The target is a CBS domain-containing protein from Gammaproteobacteria.

Target sequence: MHVADIMTTRLATIAMDDRLETIKEIFDQAPFRHLLVVEEGELVGVLTDTDLFQALSPYLGSQTEQLRDVQTLHKRAHQVMTRHPITVSPRMSLQAAASLMLDKGVSCLPVLDNGELVGIVTWKDLLRACINQGCFQG

Starting nanobody, numbered sequentially along its chain: EVQLVESGGGLVQTGDSLRLSCAASGSSSEFDSMAWFRQAPGKQRELVARVFFFGTTSYADFAKVRFTISRDTAKQTVYLQMSSLRPEDTAVYYCAVFIGADQYWGQGTQVTVSS

Co-folded model of the target and the binder:
């Protein structure tokens, strides 16, 4: 099996200038934990819910909230995203993709085919495929 | 060959409402997201609202209370309901649709709000 066989092809993308406030709204409602940052037809970064939480003030919505805490919502995607994300080909084997995630410490891999963004694969996708193929048996 | 046609713009007075429509044609694929942007004279183009294929919407601060984005998937059409319009809402409003990293833009529709 290859990355193309299990990758997600419906993509949630945002722009470099999107504010963290709008990104927080997306993560509050979405079932996934990553957004692909694109600019002028090109993948330029990946932004996860962890990136968001690390960039926002922990005092948002608390009794000690100050103006500087609220202003963390005004940061832009390009200020917090992972630049130059590690990407894979749709032809890469699932074993190689899983090894790459472990070796590089990343939870998702955008998929490029001849420079075109065509999908994304996550560690959960790989785990699900492994379970479906019986990798824990015997 | 995705083509976008915006409509519903015009001249209105402060406090009025307008509904913008954007009809998409020429695509065999469903869109990942659809959005409205605006550009006032001398300013940068800015996001107004967007709706993703999974139904989630996202709004710029100035739009959260007064504007509502919606879509009709069967007609490949996205709408922007604008209420309580103000002179600062005067801009060219652009429809955009997205498939992966590819973007398709309409020609824009002018909205002018007089005092």
């Amino acid at each position: 099996m290859h990355v193309a066989d299990i990758m997600t092809t419906r993509l949630a993308t945002i722009a470099m200038d999107d504010r963290l406030e709008t990104i927080k709204e997306i993560f509050d409602q979405a079932p996934f934990r990553h957004l692909l940052v694109v600019e002028e037809g090109e993948l330029v970064g990946v932004l996860t819910d962890t990136d968001l939480f690390q960039a926002l003030s922990p005092y948002l919505g608390s009794q000690t909230e100050q103006l500087r805490d609220v202003q963390t919502l005004h940061k832009r995607a390009h200020q917090v995203m992972t630049r130059h994300p590690i990407t894979v080909s749709p032809r890469m084997s699932l074993q190689a993709a899983a090894s790459l995630m472990l070796d590089k410490g990343v939870s998702c891999l955008p998929v490029l085919d001849n420079g075109e963004l065509v999908g994304i694969v996550t560690w959960k996708d790989l785990l699900r495929a492994c379970i479906n193929q019986g990798c824990f048996q015997g | 060959e995705v083509q976008l046609v915006e409509s519903g713009g015009g001249l209105v007075q402060t406090g009025d409402s307008l509904r913008l429509s954007c009809a998409a044609s020429g695509s065999s694929s469903e869109f990942d997201s659809m959005a409205w942007f605006r550009q006032a004279p001398g300013k940068q183009r800015e996001l107004v609202a967007r709706v993703f294929f999974f139904g989630t919407t996202s709004y710029a601060d100035f739009a959260k209370v007064r504007f509502t984005i919606s879509r009709d998937t069967a007609k490949q059409t996205v709408y922007l309901q604008m209420s309580s319009l103000r002179p600062e809402d005067t801009a060219v409003y652009y429809c955009a649709v997205f498939i992966g990293a590819d973007q398709y833009w309409g020609q824009g529709t002018q909205v002018t709000v007089s005092s």

All structures and binding outcomes here are computed, and none has been checked by experiment.

Q: With Thr56→Trp in CDR2 and Gln103→Tyr in CDR3, is the nanobody predicted to bind more tightly or more loosely than the reference, at this point the starting design?

A: Far more loosely. Thr56 rests against the target's helical Gln29, while Gln103 only grazes target Glu40 and Gly41. The candidate has no reliable pose. One of the large rings may not fit, but either could be responsible.

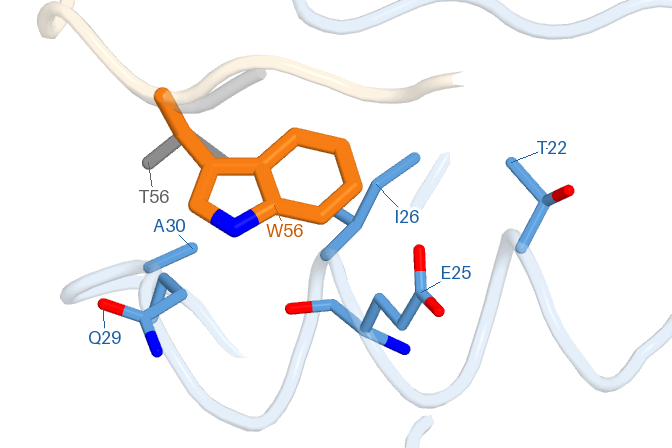
Thr56→Trp near target Glu25, Ile26 and Gln29, with the old side chain gray, the new one orange and target residues blue. Here and below, any dashes link polar atoms that lie close in one sampled model; the text goes by what most predictions agree on, which may be fewer bonds.

Q: What is the verdict on Arg50→Ser with Phe53→His, both in CDR2: help, hindrance or neither?

A: A large predicted hindrance. Arg50 makes a salt bridge to target Asp18 and a hydrogen bond to target Thr22, while Phe53 lies against target Arg10 and Leu11. Serine lacks arginine's charge and reach, and histidine is more polar than phenylalanine, which may explain why the candidate finds no convincing placement.

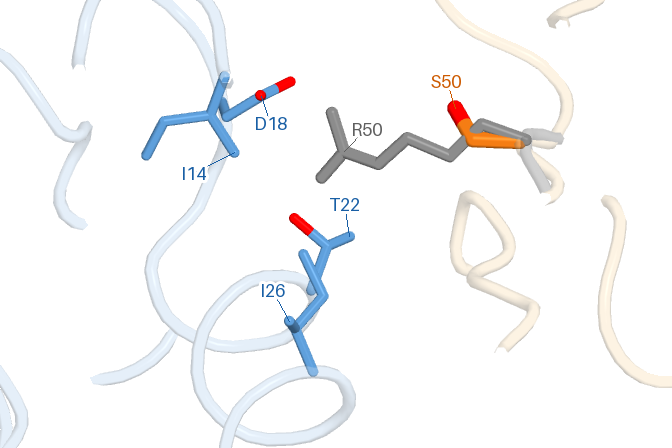
Arg50→Ser, laid onto the reference pose, near target Asp18 and Thr22.

Q: If Phe53→Ile and Phe54→Met were the only differences, would predicted binding stay the same?

A: No, it would fall sharply. Phe54 covers target Ala12, Ala30 and Phe32, beside the patch that Phe53 occupies. Both replacements remain hydrophobic, yet the pose becomes uncertain, suggesting that a flat ring matters in at least one position.

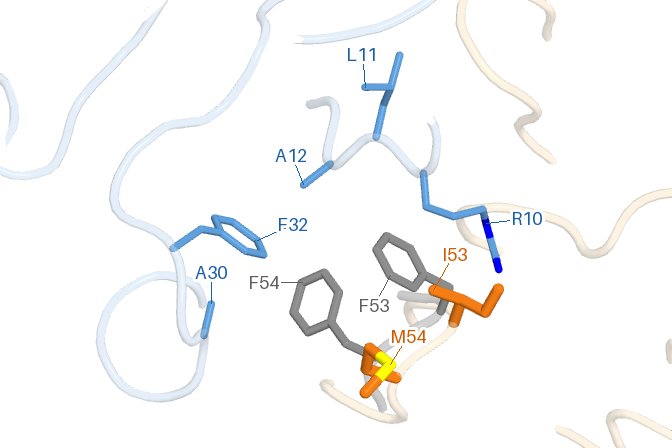
Phe53→Ile and Phe54→Met, laid onto the reference pose, near target Arg10, Leu11, Ala12 and Phe32.

Q: Keep, cut or indifferent: Asp32→Ser in CDR1 with Arg50→Glu?

A: Cut; predicted binding worsens. The replacements remove the charges that pair with target Arg10 and Asp18, respectively. No dependable pose emerges, though an acid at position 50 would be expected to repel target Asp18.

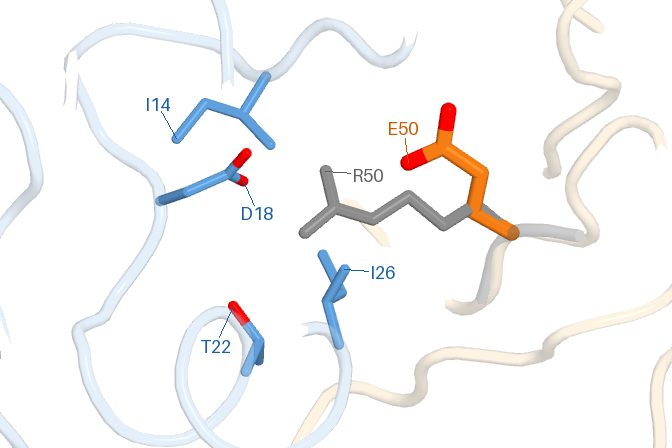
Arg50→Glu, laid onto the reference pose, near target Asp18 and Thr22.

Q: Is predicted binding diminished by Phe52→Met in CDR2 with Gly100→Asn in CDR3?

A: Yes, greatly. Phe52 packs against target Ala12 and Ile26, and Gly100 brushes target Leu11 and Thr13. Losing the ring or crowding the glycine's position could each hurt, and without a trustworthy pose the two cannot be separated.

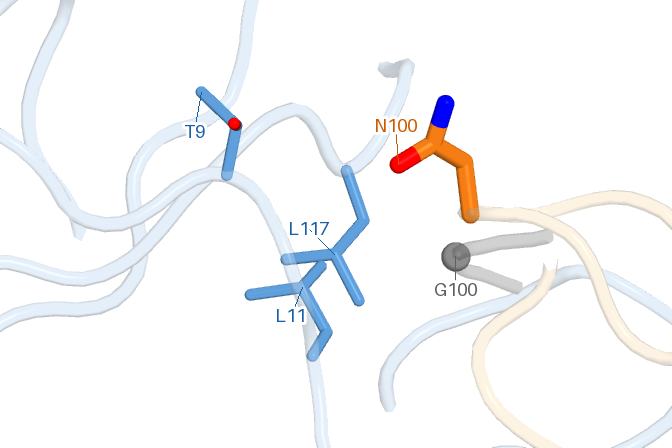
Gly100→Asn, laid onto the reference pose, near target Thr9, Leu11 and Leu117.

Q: Does Asp32→Asn with Thr56→Val give a tighter or a looser predicted complex?

A: Tighter, and this candidate becomes the reference. Position 32 gives up its salt bridge to target Arg10 and instead hydrogen-bonds to target Thr13, backbone included. An amide can donate hydrogen bonds, which a carboxylate cannot. Valine, about threonine's size but nonpolar, extends the packing from target Gln29 to Glu25 and Ile26. The binder's Ser58 also gains a hydrogen bond to target Thr22. Either replacement could be driving the gain.

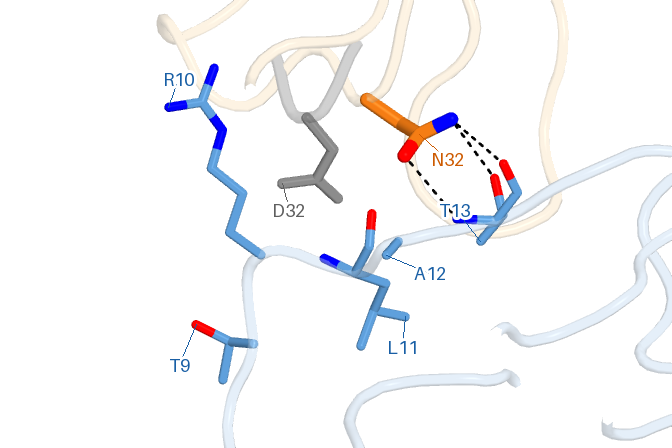
Asp32→Asn near target Arg10, Leu11 and Thr13.

Q: Do Phe31→Ile in CDR1 and Phe53→Trp help, hinder or do neither?

A: They help, by prediction, and both are carried forward. Position 31 keeps its hydrogen bond to target Arg10, made through the binder's backbone. Phe53 touches only Arg10 in the reference, whereas tryptophan also reaches target Leu11, Ala12 and Phe32. The broader ring is the likelier contributor, though it is not tested alone.

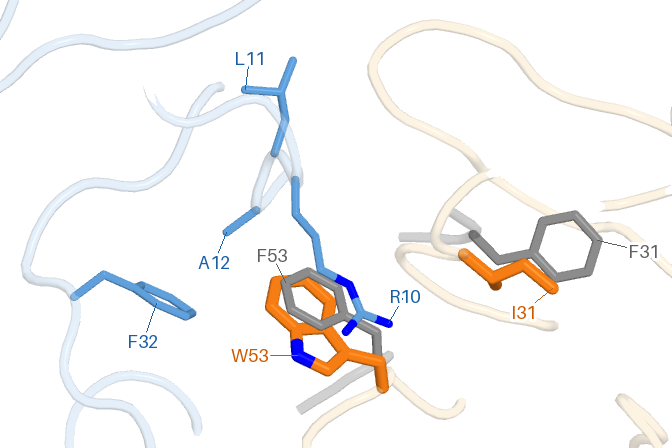
Phe53→Trp and Phe31→Ile near target Arg10, Leu11, Ala12 and Phe32.

Q: Would predicted binding be unchanged by Phe52→Tyr and Val56→Lys?

A: No, it would drop steeply. Phe52 now sits against target Ile14 and Ile26, and Val56 shares Ile26 with it. Adding a hydroxyl and a long charged chain around these nonpolar residues may be costly, but the candidate's placement is too uncertain to tell.

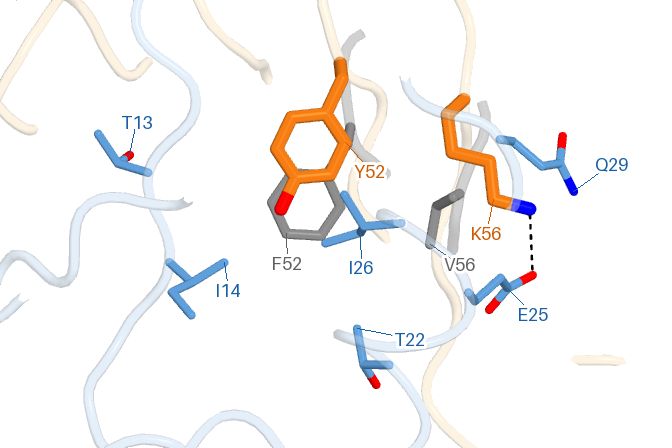
Phe52→Tyr and Val56→Lys near target Ile14, Glu25, Ile26 and Gln29.

Q: What is the call on Ile31→Trp with Val56→Tyr: keep, cut or indifferent?

A: Cut; predicted binding is much worse, and no clear pose remains. Position 31 contributes a backbone bond and has already accommodated a ring, so suspicion leans toward position 56. Tryptophan, lysine and tyrosine there all accompany large losses, hinting that space against the target helix is limited.

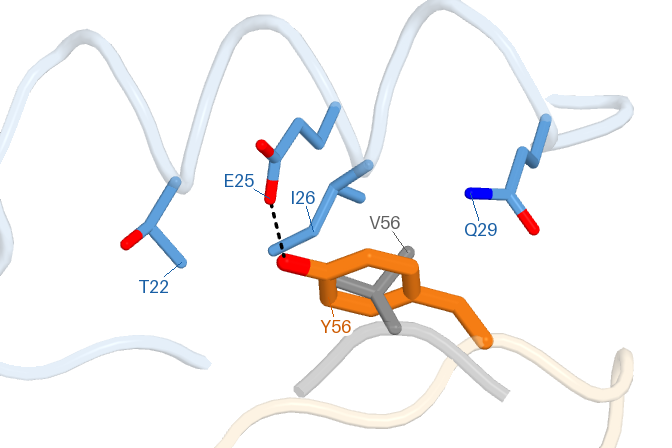
Val56→Tyr near target Glu25, Ile26 and Gln29.

Q: Do Glu30→Pro and Ser33→Asp, both in CDR1, diminish predicted binding?

A: No, it stays about level, and the reference stands. Proline gives up Glu30's salt bridge and scarcely meets target Arg10. Ser33 has no steady partner, and aspartate only skims target Thr13. The binder's Asn32 switches from Thr13 to Arg10, while its Trp53 gains a hydrogen bond to the backbone of target Leu11. Gains and losses may simply cancel.

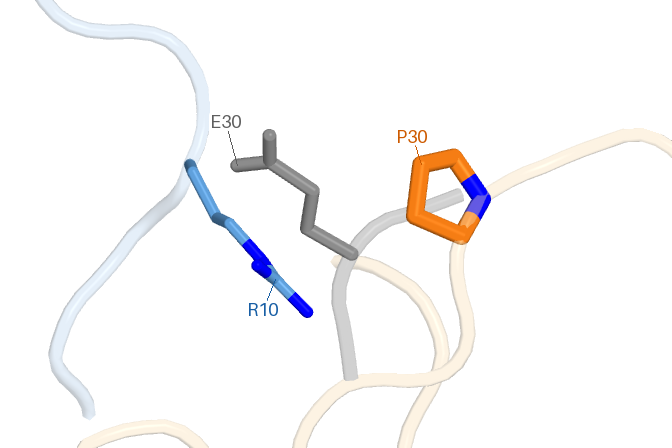
Glu30→Pro beside target Arg10.

Q: With Trp53→Asn and Gly100→Gln, is the modelled grip tighter or looser?

A: Looser. Asparagine keeps only a glancing contact with target Arg10, where tryptophan spans the whole patch. Gln100 packs against target Leu11 but loses the glycine's backbone hydrogen bond to target Thr13, and the binder's Asn32 loses its bonds to Thr13 too. New hydrogen bonds elsewhere apparently do not compensate.

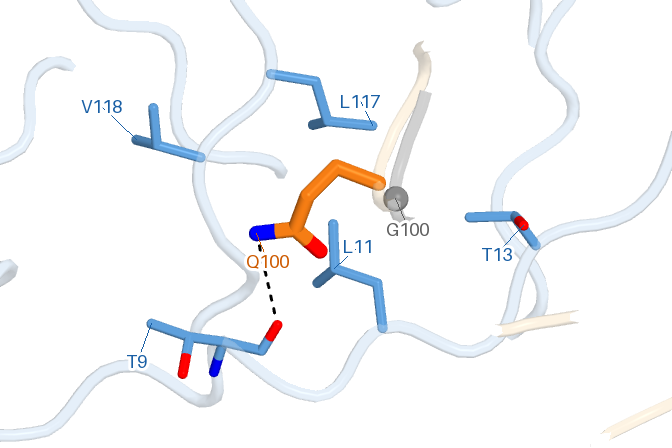
Gly100→Gln near target Leu11, Thr13 and Leu117.

Q: Are Asn32→Leu and, in CDR2, Thr57→Ser a help, a hindrance or neither?

A: A severe predicted hindrance. Leucine's side chain cannot hydrogen-bond to target Thr13, and it settles against target Arg10 and Leu11. The pose shifts, and the binder's Phe52 leaves target Ile14. Position 57 is marginal before and after, near target Glu25, so the loss of the amide is the more plausible cause.

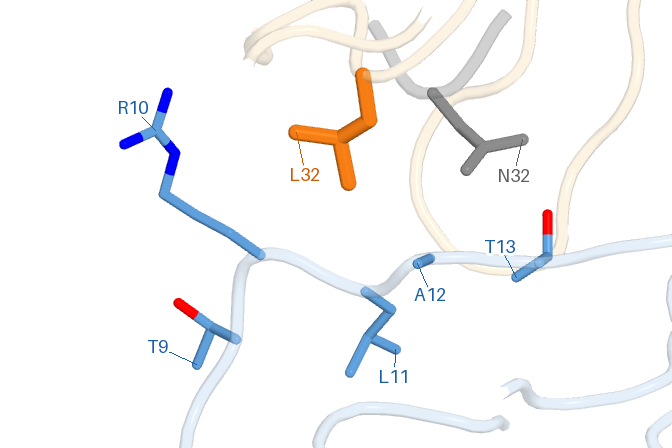
Asn32→Leu near target Arg10, Leu11 and Thr13.

Q: If Ser58→Asp in CDR2 were the only difference, would predicted binding remain the same?

A: No, it would increase, making this the new reference. Aspartate keeps serine's hydrogen bond and packing with target Thr22, but brings a negative charge close to target Asp18. In CDR1, Ser29 gains a backbone hydrogen bond to target Arg10 as Glu30 loses its salt bridge. The credit belongs to this one replacement, although the contacts do not explain it.

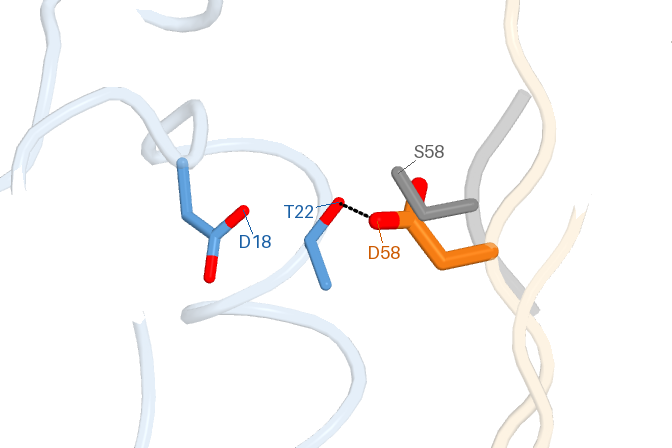
Ser58→Asp near target Asp18 and Thr22.

Q: Ser29→Arg with Glu30→Tyr, both in CDR1: keep, cut or indifferent?

A: Keep; predicted binding improves, and the reference takes both. Position 29 trades its bond to target Arg10 for a salt bridge to Glu116 and a hydrogen bond to the Leu117 backbone, on a target strand that arginine is long enough to reach. Tyr30 packs against target Arg10, where glutamate hydrogen-bonds to that residue's backbone. The binder's Trp53 and Ala101 also gain bonds to the target backbone, at Leu11 and Gly41. How the two replacements share the benefit is unknown.

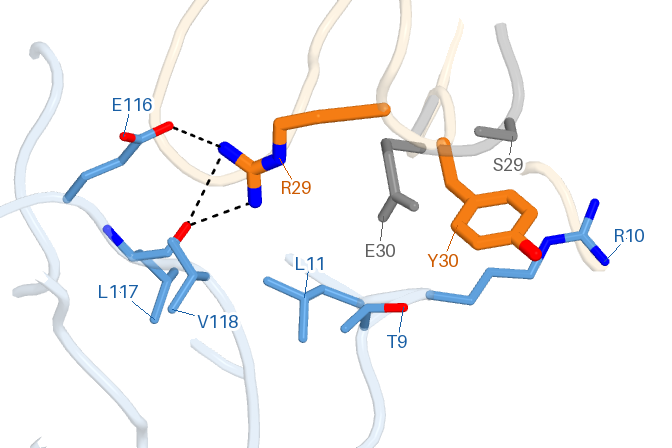
Ser29→Arg and Glu30→Tyr, with the old binder laid onto the new pose, near target Arg10, Glu116 and Leu117.

Q: Is predicted binding diminished by Arg29→Ala with Phe54→Gln?

A: Yes, drastically. Alanine holds no steady contact, so the links to target Glu116 and Leu117 disappear. Polar glutamine only hovers by the surface where Phe54 packs against target Ala12, Ile26 and Phe32, and the binder's neighbouring Trp53 and Val56 lose contacts too. Both replacements plausibly contribute.

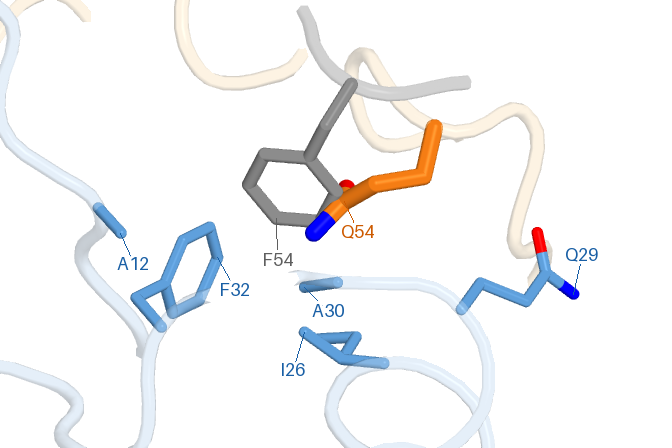
Phe54→Gln near target Ala12, Ile26 and Phe32.

The best design overall carries Ser29→Arg, Glu30→Tyr, Phe31→Ile, Asp32→Asn, Phe53→Trp, Thr56→Val and Ser58→Asp. It has a confidently modelled interface and is predicted to bind far better than the starting nanobody.

Final sequence: EVQLVESGGGLVQTGDSLRLSCAASGSSRYINSMAWFRQAPGKQRELVARVFWFGVTDYADFAKVRFTISRDTAKQTVYLQMSSLRPEDTAVYYCAVFIGADQYWGQGTQVTVSS

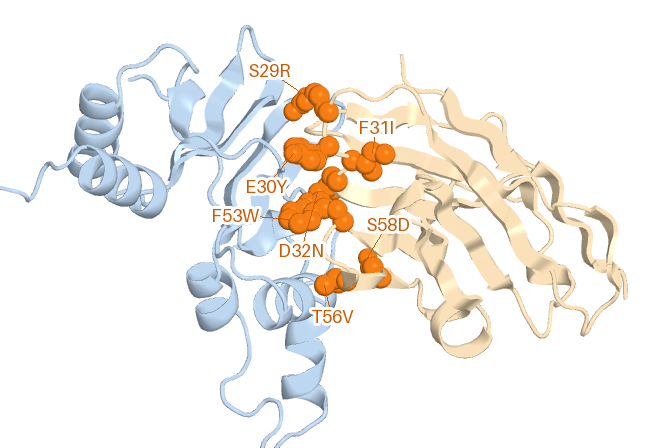
The final complex, with the target pale blue, the binder pale orange and side chains that differ from the start as orange spheres.

For this target, the predictions favor an aromatic centre in CDR2: Phe52 against target Ile14 and Ile26, Trp53 against target Arg10 and Phe32, and Phe54 over target Ala12, Ile26 and Phe32. Beside them, they favor a compact nonpolar residue such as Val56 on the target helix.

Around that centre, the preferred binder has Asn32 hydrogen-bonding to target Thr13, Arg50 paired with target Asp18, Asp58 at target Thr22, and Arg29 reaching target Glu116. Tyr30 lies along target Arg10, which does not appear to need an acidic partner. In CDR3, Ala101 nestles among target Val38, Gly41 and Leu117, while framework Asp61 and Lys64 pair with target Arg19 and Glu21.

The predictions discourage giving up the CDR2 rings or making them more polar, placing long or bulky residues at binder position 56, removing the positive charge at 50, swapping the amide at 32 for a hydrophobic group, and enlarging Gly100. Most of these preferences come from paired replacements, so they are inferences about each position.